User: The target is an HPr domain-containing protein from Pseudomonadota, possibly just one domain of it: MDKTKQSSTKIIRESVEIANRKGLHARAAAQFVKEASKFKANIHVQCRDRRVPATSIMGLMMLTAGLGTVIQIEATGLEALEAIQSLKNLVLNKFSEE

The starting design is a minibinder of 91 residues: DSEEEESEEDESDFDKFDRLLNKILEKLFSKKGFDDDDIDDEFNDFIRKLIKKFSSSGGSLSDYKEYFKSFLNKHGLKDLLKELDEEEEEQ

Where do they meet?

Model: The binder's first two helices cover a site that includes the target's helical residues Ala26, Arg27, Ala30, Ile57, Met58, Met61 and Met62, and its loop residues Lys22, His25, Thr55 and Ser56. Every structure and binding outcome here is computed, not measured. Each design is compared with the working design, the best so far, which is initially the starting sequence.

User: What does Lys31Asn do? This binder loop residue has no steady target contact.

Model: It is predicted to be neutral. Asparagine makes no lasting contact either, although binder Phe34 now rests against target Arg27. The substitution is not kept.

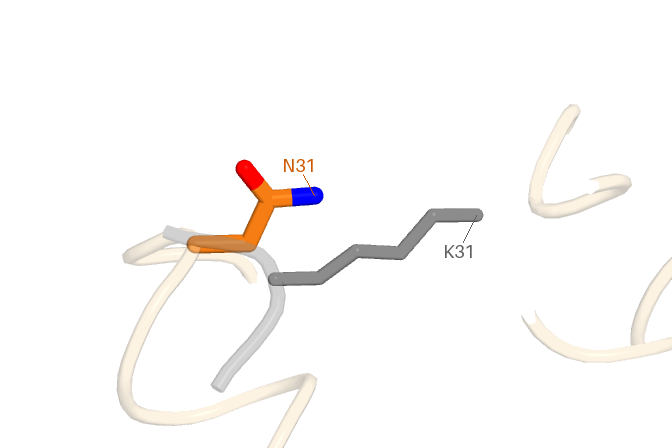
Lys31Asn, with no target residue near enough to draw; close-ups show old side chains in gray, new ones in orange and target residues in blue. Only one of the repeated predictions is pictured each time, with dashes for its possible hydrogen bonds; only those that persist from model to model count as bonds in the text.

User: What about Leu25Val/Asp37Arg/Phe54Leu? In helix 1, Leu25 touches target Ala30 and Ile57. In helix 2, Asp37 forms a salt bridge with target Lys22, and Phe54 lies against target Met58.

Model: Predicted binding is unchanged, so the working design stays. Valine keeps leucine's partners, Arg37 loses the salt bridge, and Leu54 only grazes Met58. Binder Asp40 and Asp41 also pair with Lys22, which may make Asp37 dispensable.

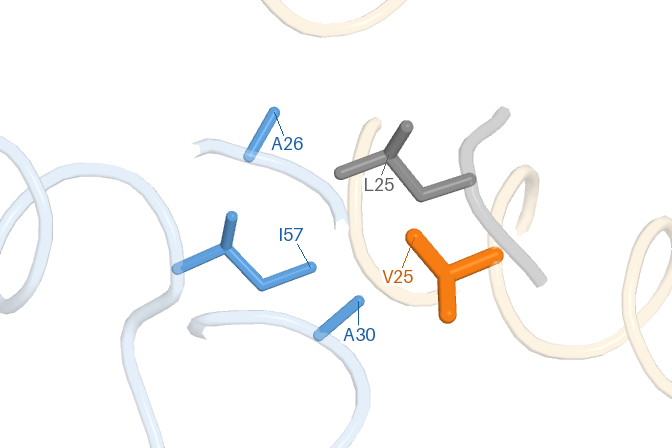
Leu25Val beside target Ala26, Ala30 and Ile57.

User: And Asp18Tyr? This helix 1 aspartate sits against target Ser56 and Met58, hydrogen bonding to Ser56 and the backbone of Ile57 and Met58.

Model: The design is predicted to bind worse and is dropped. Tyrosine has no reliably modelled position. A small carboxylate suits exposed backbone NH groups at the start of a helix, and a bulky ring probably cannot replace it.

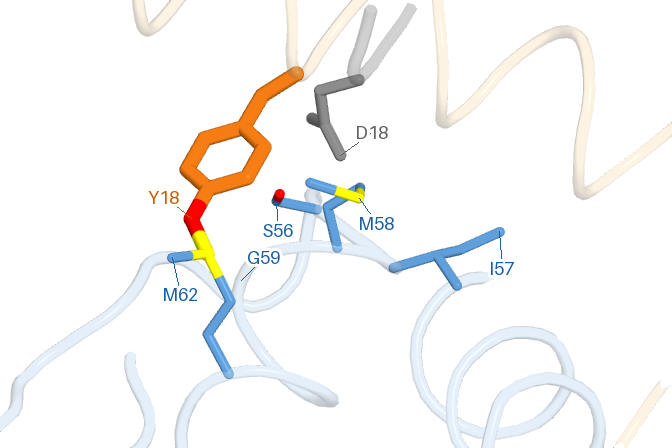
Asp18Tyr with target Ser56, Ile57, Met58, Gly59 and Met62.

User: How does Ile47Val fare, where helix 2 meets target Met61?

Model: It leaves predicted binding unchanged and is not adopted. Valine still reaches Met61, so a slightly smaller branched side chain seems sufficient.

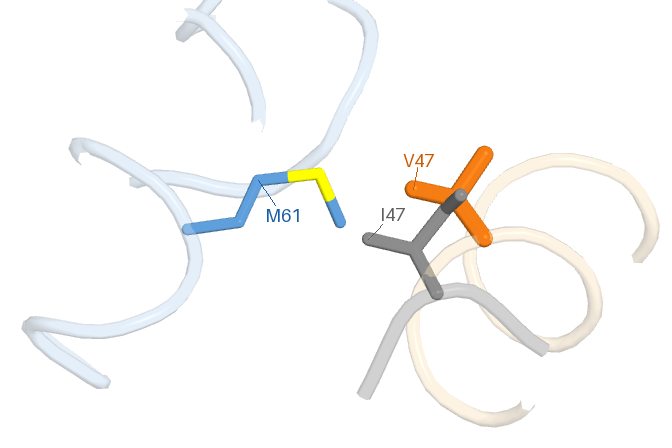
Ile47Val next to target Met61.

User: What happens with Phe14Val/Asp18Trp? Phe14, in helix 1, covers target Met58 and Met62, while Asp18 bonds to the target's Ser56 to Met58 stretch.

Model: The pair is predicted to be deleterious and is discarded. Neither new side chain can be placed with confidence. Lost hydrogen bonds and reduced nonpolar cover are both plausible causes, which this design cannot separate.

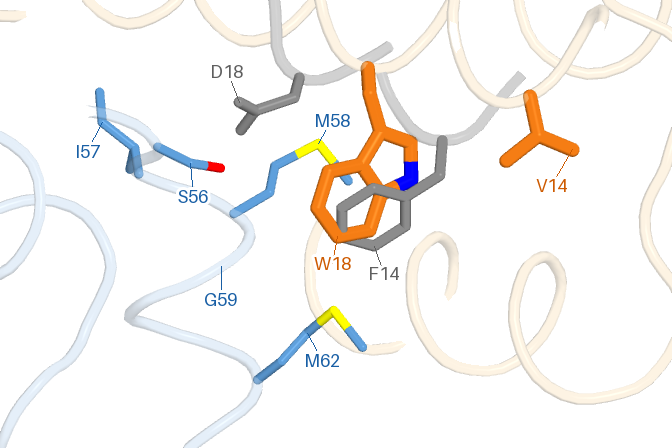
Phe14Val/Asp18Trp near target Ser56, Ile57, Met58, Gly59 and Met62.

User: Does Glu89Ala matter? Glu89 is in helix 4, without a steady target contact.

Model: The substitution is predicted to be neutral and is left out. Alanine also stays clear of the target, so removing this charge probably has little bearing on the interface.

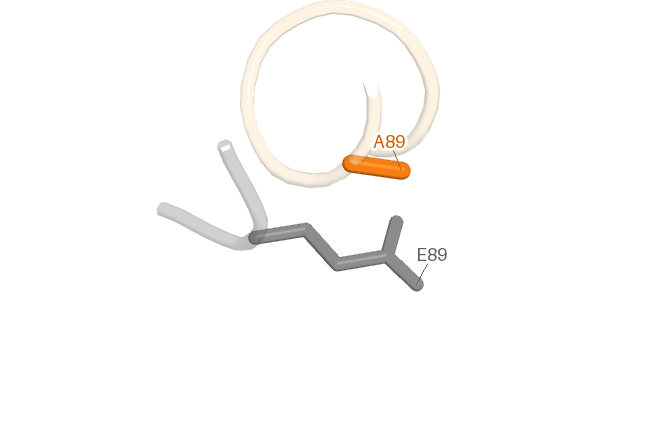
Glu89Ala, with no target residue close enough to show.

User: And Leu50Ile, at a helix 2 position with no stable target contact?

Model: Predicted binding is unchanged, and leucine stays. Its isomer is similarly nonpolar and finds no target partner either.

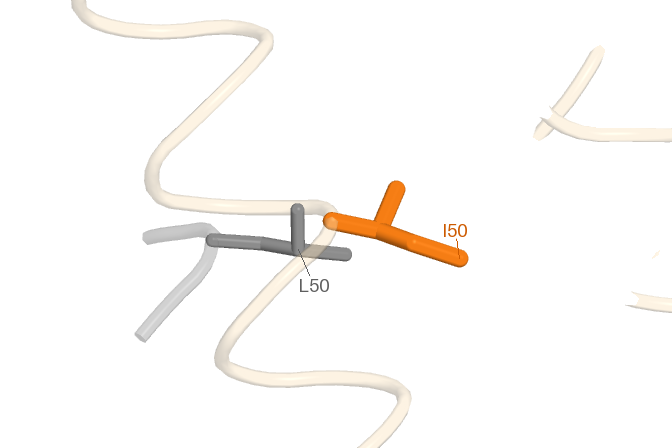
Leu50Ile, with no target residue within drawing range.

User: What does Phe54Leu do alone, given the ring's contact with target Met58?

Model: It is predicted to be neutral, so it is not retained. Leucine hardly reaches Met58, suggesting that the ring adds little to a methionine already covered by other binder residues.

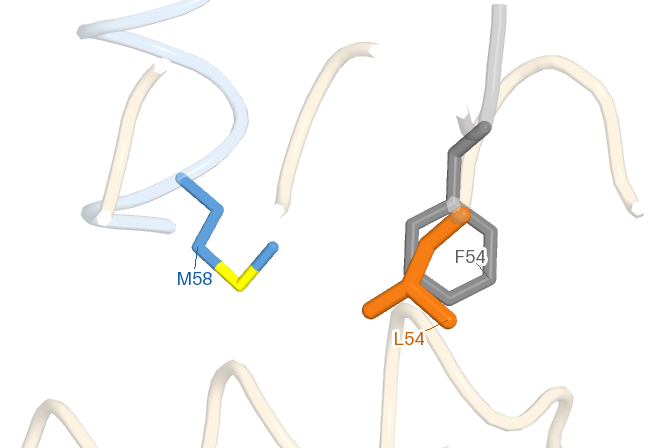
Phe54Leu beside target Met58.

User: How about Asp18Glu/Phe29Met? Asp18 bonds to target Ser56 and the following backbone, and Phe29, in helix 1, lies on target Arg27 and Ala30.

Model: Predicted binding is reduced, and the pair is rejected. Glu18 keeps the Ser56 bond but loses those to the Ile57 and Met58 backbone, and binder Asn22 lets go of target Thr55. Met29 keeps the ring's partners and adds target Gln31. Glutamate's extra length probably misplaces the carboxylate, though Met29 could share the blame.

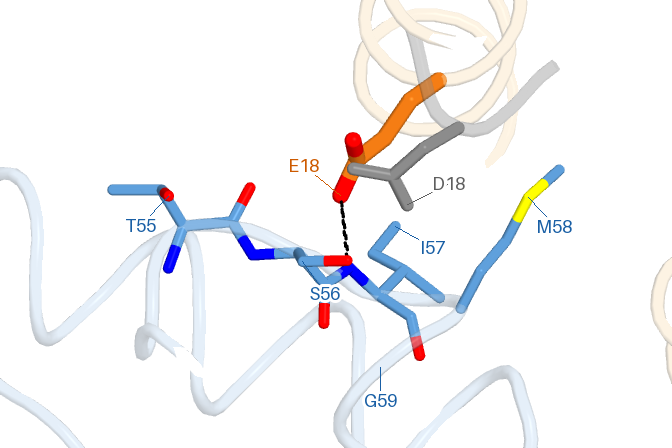
Asp18Glu with target Thr55, Ser56, Ile57, Met58 and Gly59.

User: What about Phe17Leu/Asp40Ala/Ser55Leu? Phe17, in helix 1, contacts target Met58. In helix 2, Asp40 pairs with target Lys22 and hydrogen bonds to His25, while Ser55 brushes target Met62.

Model: Together they are predicted to be neutral, and none is kept. Leu17 still meets Met58, Ala40 loses the polar contacts, and Leu55 settles onto Met62. Several neighbouring contacts shift too, so gains and losses may cancel.

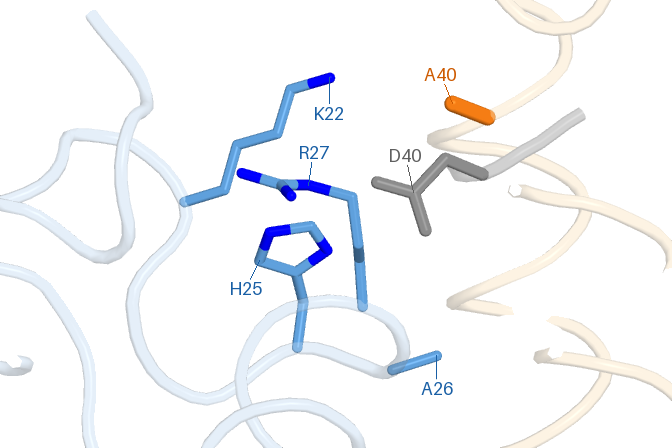
Asp40Ala near target Lys22, His25, Ala26 and Arg27.

User: And Asp18Trp by itself, replacing the aspartate bonded to target Ser56, Ile57 and Met58?

Model: This design is predicted to bind worse and is set aside. Tryptophan's placement is again uncertain. The loss needs no change at binder Phe14, supporting the inference that position 18 requires a short hydrogen bond acceptor.

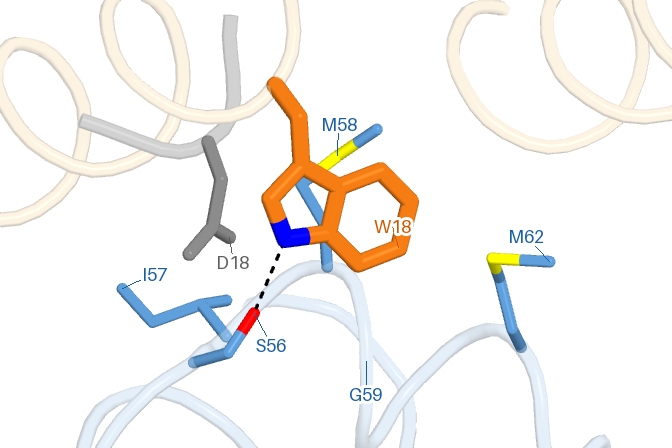
Asp18Trp with target Ser56, Ile57, Met58, Gly59 and Met62.

User: What does Ile51Phe do? This helix 2 residue touches target Met58, Met61 and Met62.

Model: Predicted binding is unchanged, and isoleucine remains. The ring contacts Met58 and Met62 but not Met61, and binder Asp41 loses its bridge to target Lys22. Flexible methionines may accommodate either nonpolar shape.

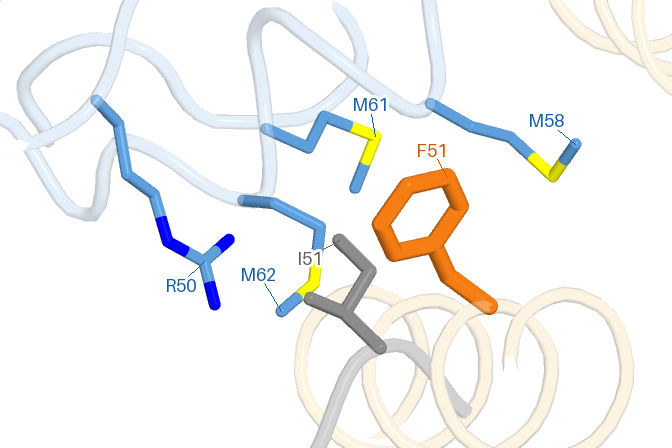
Ile51Phe beside target Arg50, Met58, Met61 and Met62.

User: And Phe29Trp, where the binder rests on target Arg27 and Ala30?

Model: It is predicted to be neutral and is not carried forward. Tryptophan keeps those partners and reaches target Gln31, but the extra surface apparently adds little.

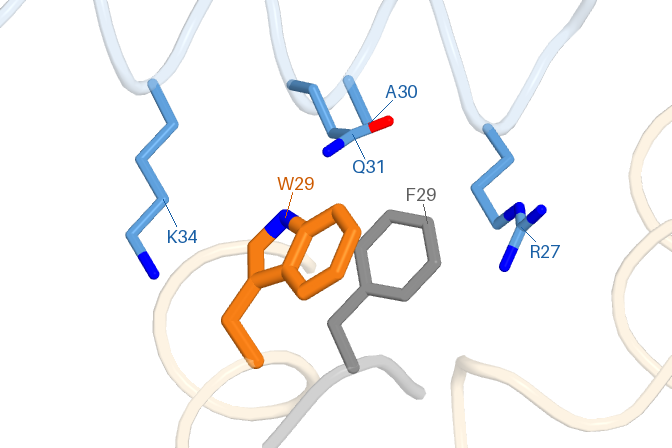
Phe29Trp with target Arg27, Ala30, Gln31 and Lys34.

User: How does Asn22Leu/Glu26Asp fare? Both are in helix 1. Asn22 hydrogen bonds to the backbone of target Thr55 and touches Ile57, while Glu26 has no steady partner.

Model: Predicted binding is improved, and this becomes the working design. Leu22 trades the hydrogen bond for packing against target Val33 as well as Ile57, and Asp26 forms a salt bridge with target Lys34. Binder Leu50 now reaches target Met58, while binder Leu25 leaves Ile57. Nonpolar packing, charge pairing or both could explain the gain.

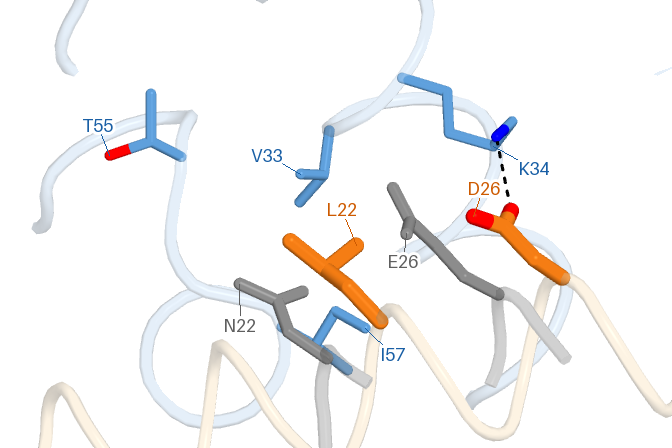
Asn22Leu/Glu26Asp with target Val33, Lys34, Thr55 and Ile57.

User: What about Leu22Arg/Asp41Pro/Arg48His? Leu22 sits on target Val33 and Ile57. In helix 2, Asp41 pairs with target Lys22, and Arg48 skims target Met61.

Model: The combination is predicted to be deleterious and is dropped. Arg22 keeps leucine's partners, but neither Pro41 nor His48 holds a target contact. Charge beside a nonpolar patch, a lost salt bridge and a proline within a helix could each contribute.

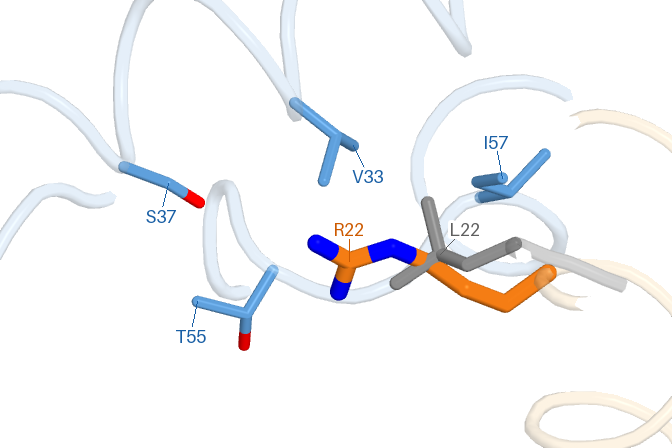
Leu22Arg near target Val33, Ser37, Thr55 and Ile57.

User: And Leu25Ala? In the working design, this leucine touches just Ala30 on the target.

Model: It is predicted to bind better and becomes the working design. Alanine only grazes Ala30, so the contacts do not explain the gain. Valine was tolerated earlier among other substitutions, which also suggests that leucine's bulk is unnecessary.

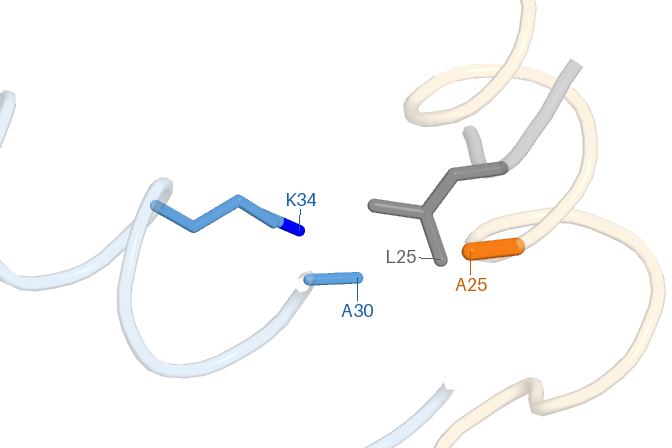
Leu25Ala beside target Ala30 and Lys34.

User: What happens with Glu3Ile/Phe17Leu/Leu20Met? Phe17 lies against target Met58. Neither Glu3, in a loop, nor Leu20, in helix 1, steadily contacts the target.

Model: The set is predicted to be beneficial, and all three enter the working design. Ile3 and Met20 have no steady partners and Leu17 scarcely meets Met58, but binder Leu21 and Ile47 gain contact with target Ile57. The helices may settle differently, though no single substitution can be credited; Phe17Leu also appeared in a neutral combination.

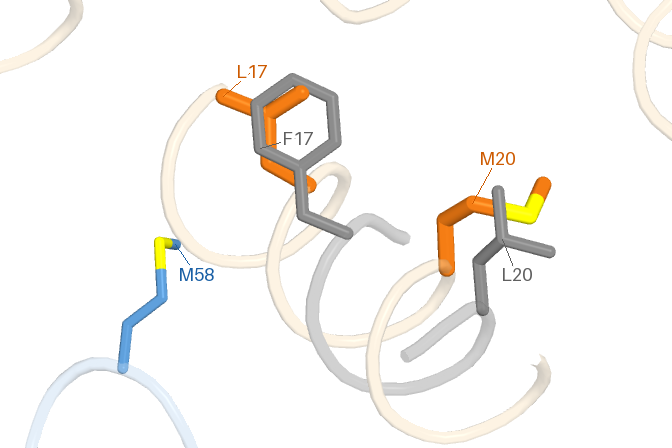
Phe17Leu/Leu20Met with target Met58.

User: How about Asp36Tyr/Ile47Tyr/Ile51Met? The loop residue Asp36 brushes target Arg27. Ile47 contacts target Ile57 and Met61, and Ile51 contacts target Met58 and Met62.

Model: Predicted binding is greatly reduced, and the working design stands. Tyr36 still only brushes Arg27. Tyr47 bonds to the Met58 backbone and touches Met58 and Met61 but leaves Ile57, while Met51 loses Met62. Binder Leu21, Asn44 and Leu50 also lose packing. Tyrosine may crowd a spot that suits isoleucine or valine, but its effect is not isolated.

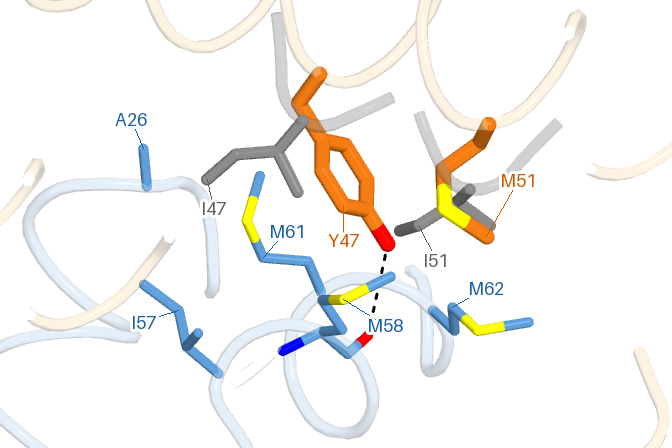
Ile47Tyr/Ile51Met with target Ala26, Ile57, Met58, Met61 and Met62.

User: And Asp36Glu, at that light contact with target Arg27?

Model: It is predicted to be neutral and is not kept. Glutamate preserves the charge but finds no steady partner, suggesting that the original contact matters little.

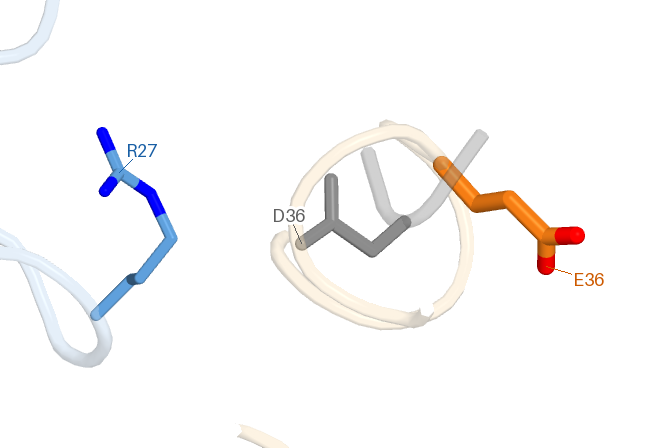
Asp36Glu near target Arg27.

User: Which design is best overall?

Model: The one carrying Glu3Ile/Phe17Leu/Leu20Met/Asn22Leu/Leu25Ala/Glu26Asp, which is predicted to bind far better than the start, with a confidently modelled interface.

Its sequence is: DSIEEESEEDESDFDKLDRMLLKIADKLFSKKGFDDDDIDDEFNDFIRKLIKKFSSSGGSLSDYKEYFKSFLNKHGLKDLLKELDEEEEEQ

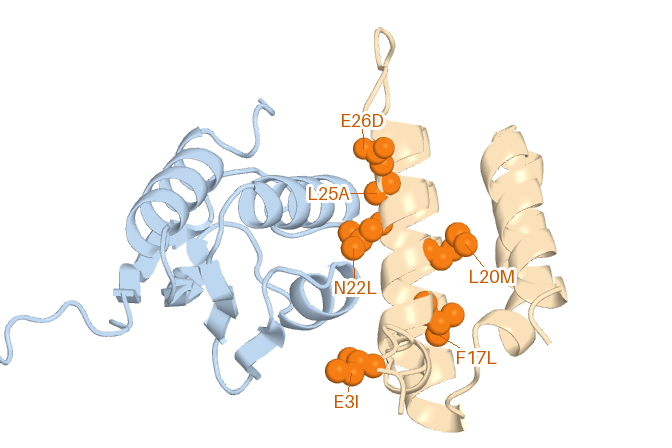
The whole final complex, with the target in pale blue, the binder in pale orange and side chains that differ from the start as orange spheres.

User: So what does this target want from a binder?

Model: The predictions favor aspartate at binder position 18, bonded to target Ser56 and the backbone of Ile57 and Met58. Around it, they favor nonpolar cover: binder Phe14, Leu21, Ile47, Leu50 and Ile51 over the target's Ile57 and methionines, and Leu22 against target Val33 and Ile57. Binder Phe29 and Phe43 cover target Ala26, Arg27 and Ala30, with Asn44 bonding to the Ala26 backbone. Alanine is preferred to leucine at binder position 25.

Binder Asp37, Asp40 and Asp41 complement target Lys22, although each salt bridge was lost in some design without a predicted penalty. Binder Asp26 arrived in a favorable pair, but its bridge to target Lys34 is not a steady feature of the final model.

Above all, the predictions argue against large aromatics at binder position 18. Less certainly, because they came with other substitutions, they disfavor glutamate there, arginine at 22, proline at 41 and tyrosine at 47. Larger rings at 29 and 51 are tolerated but bring no predicted gain.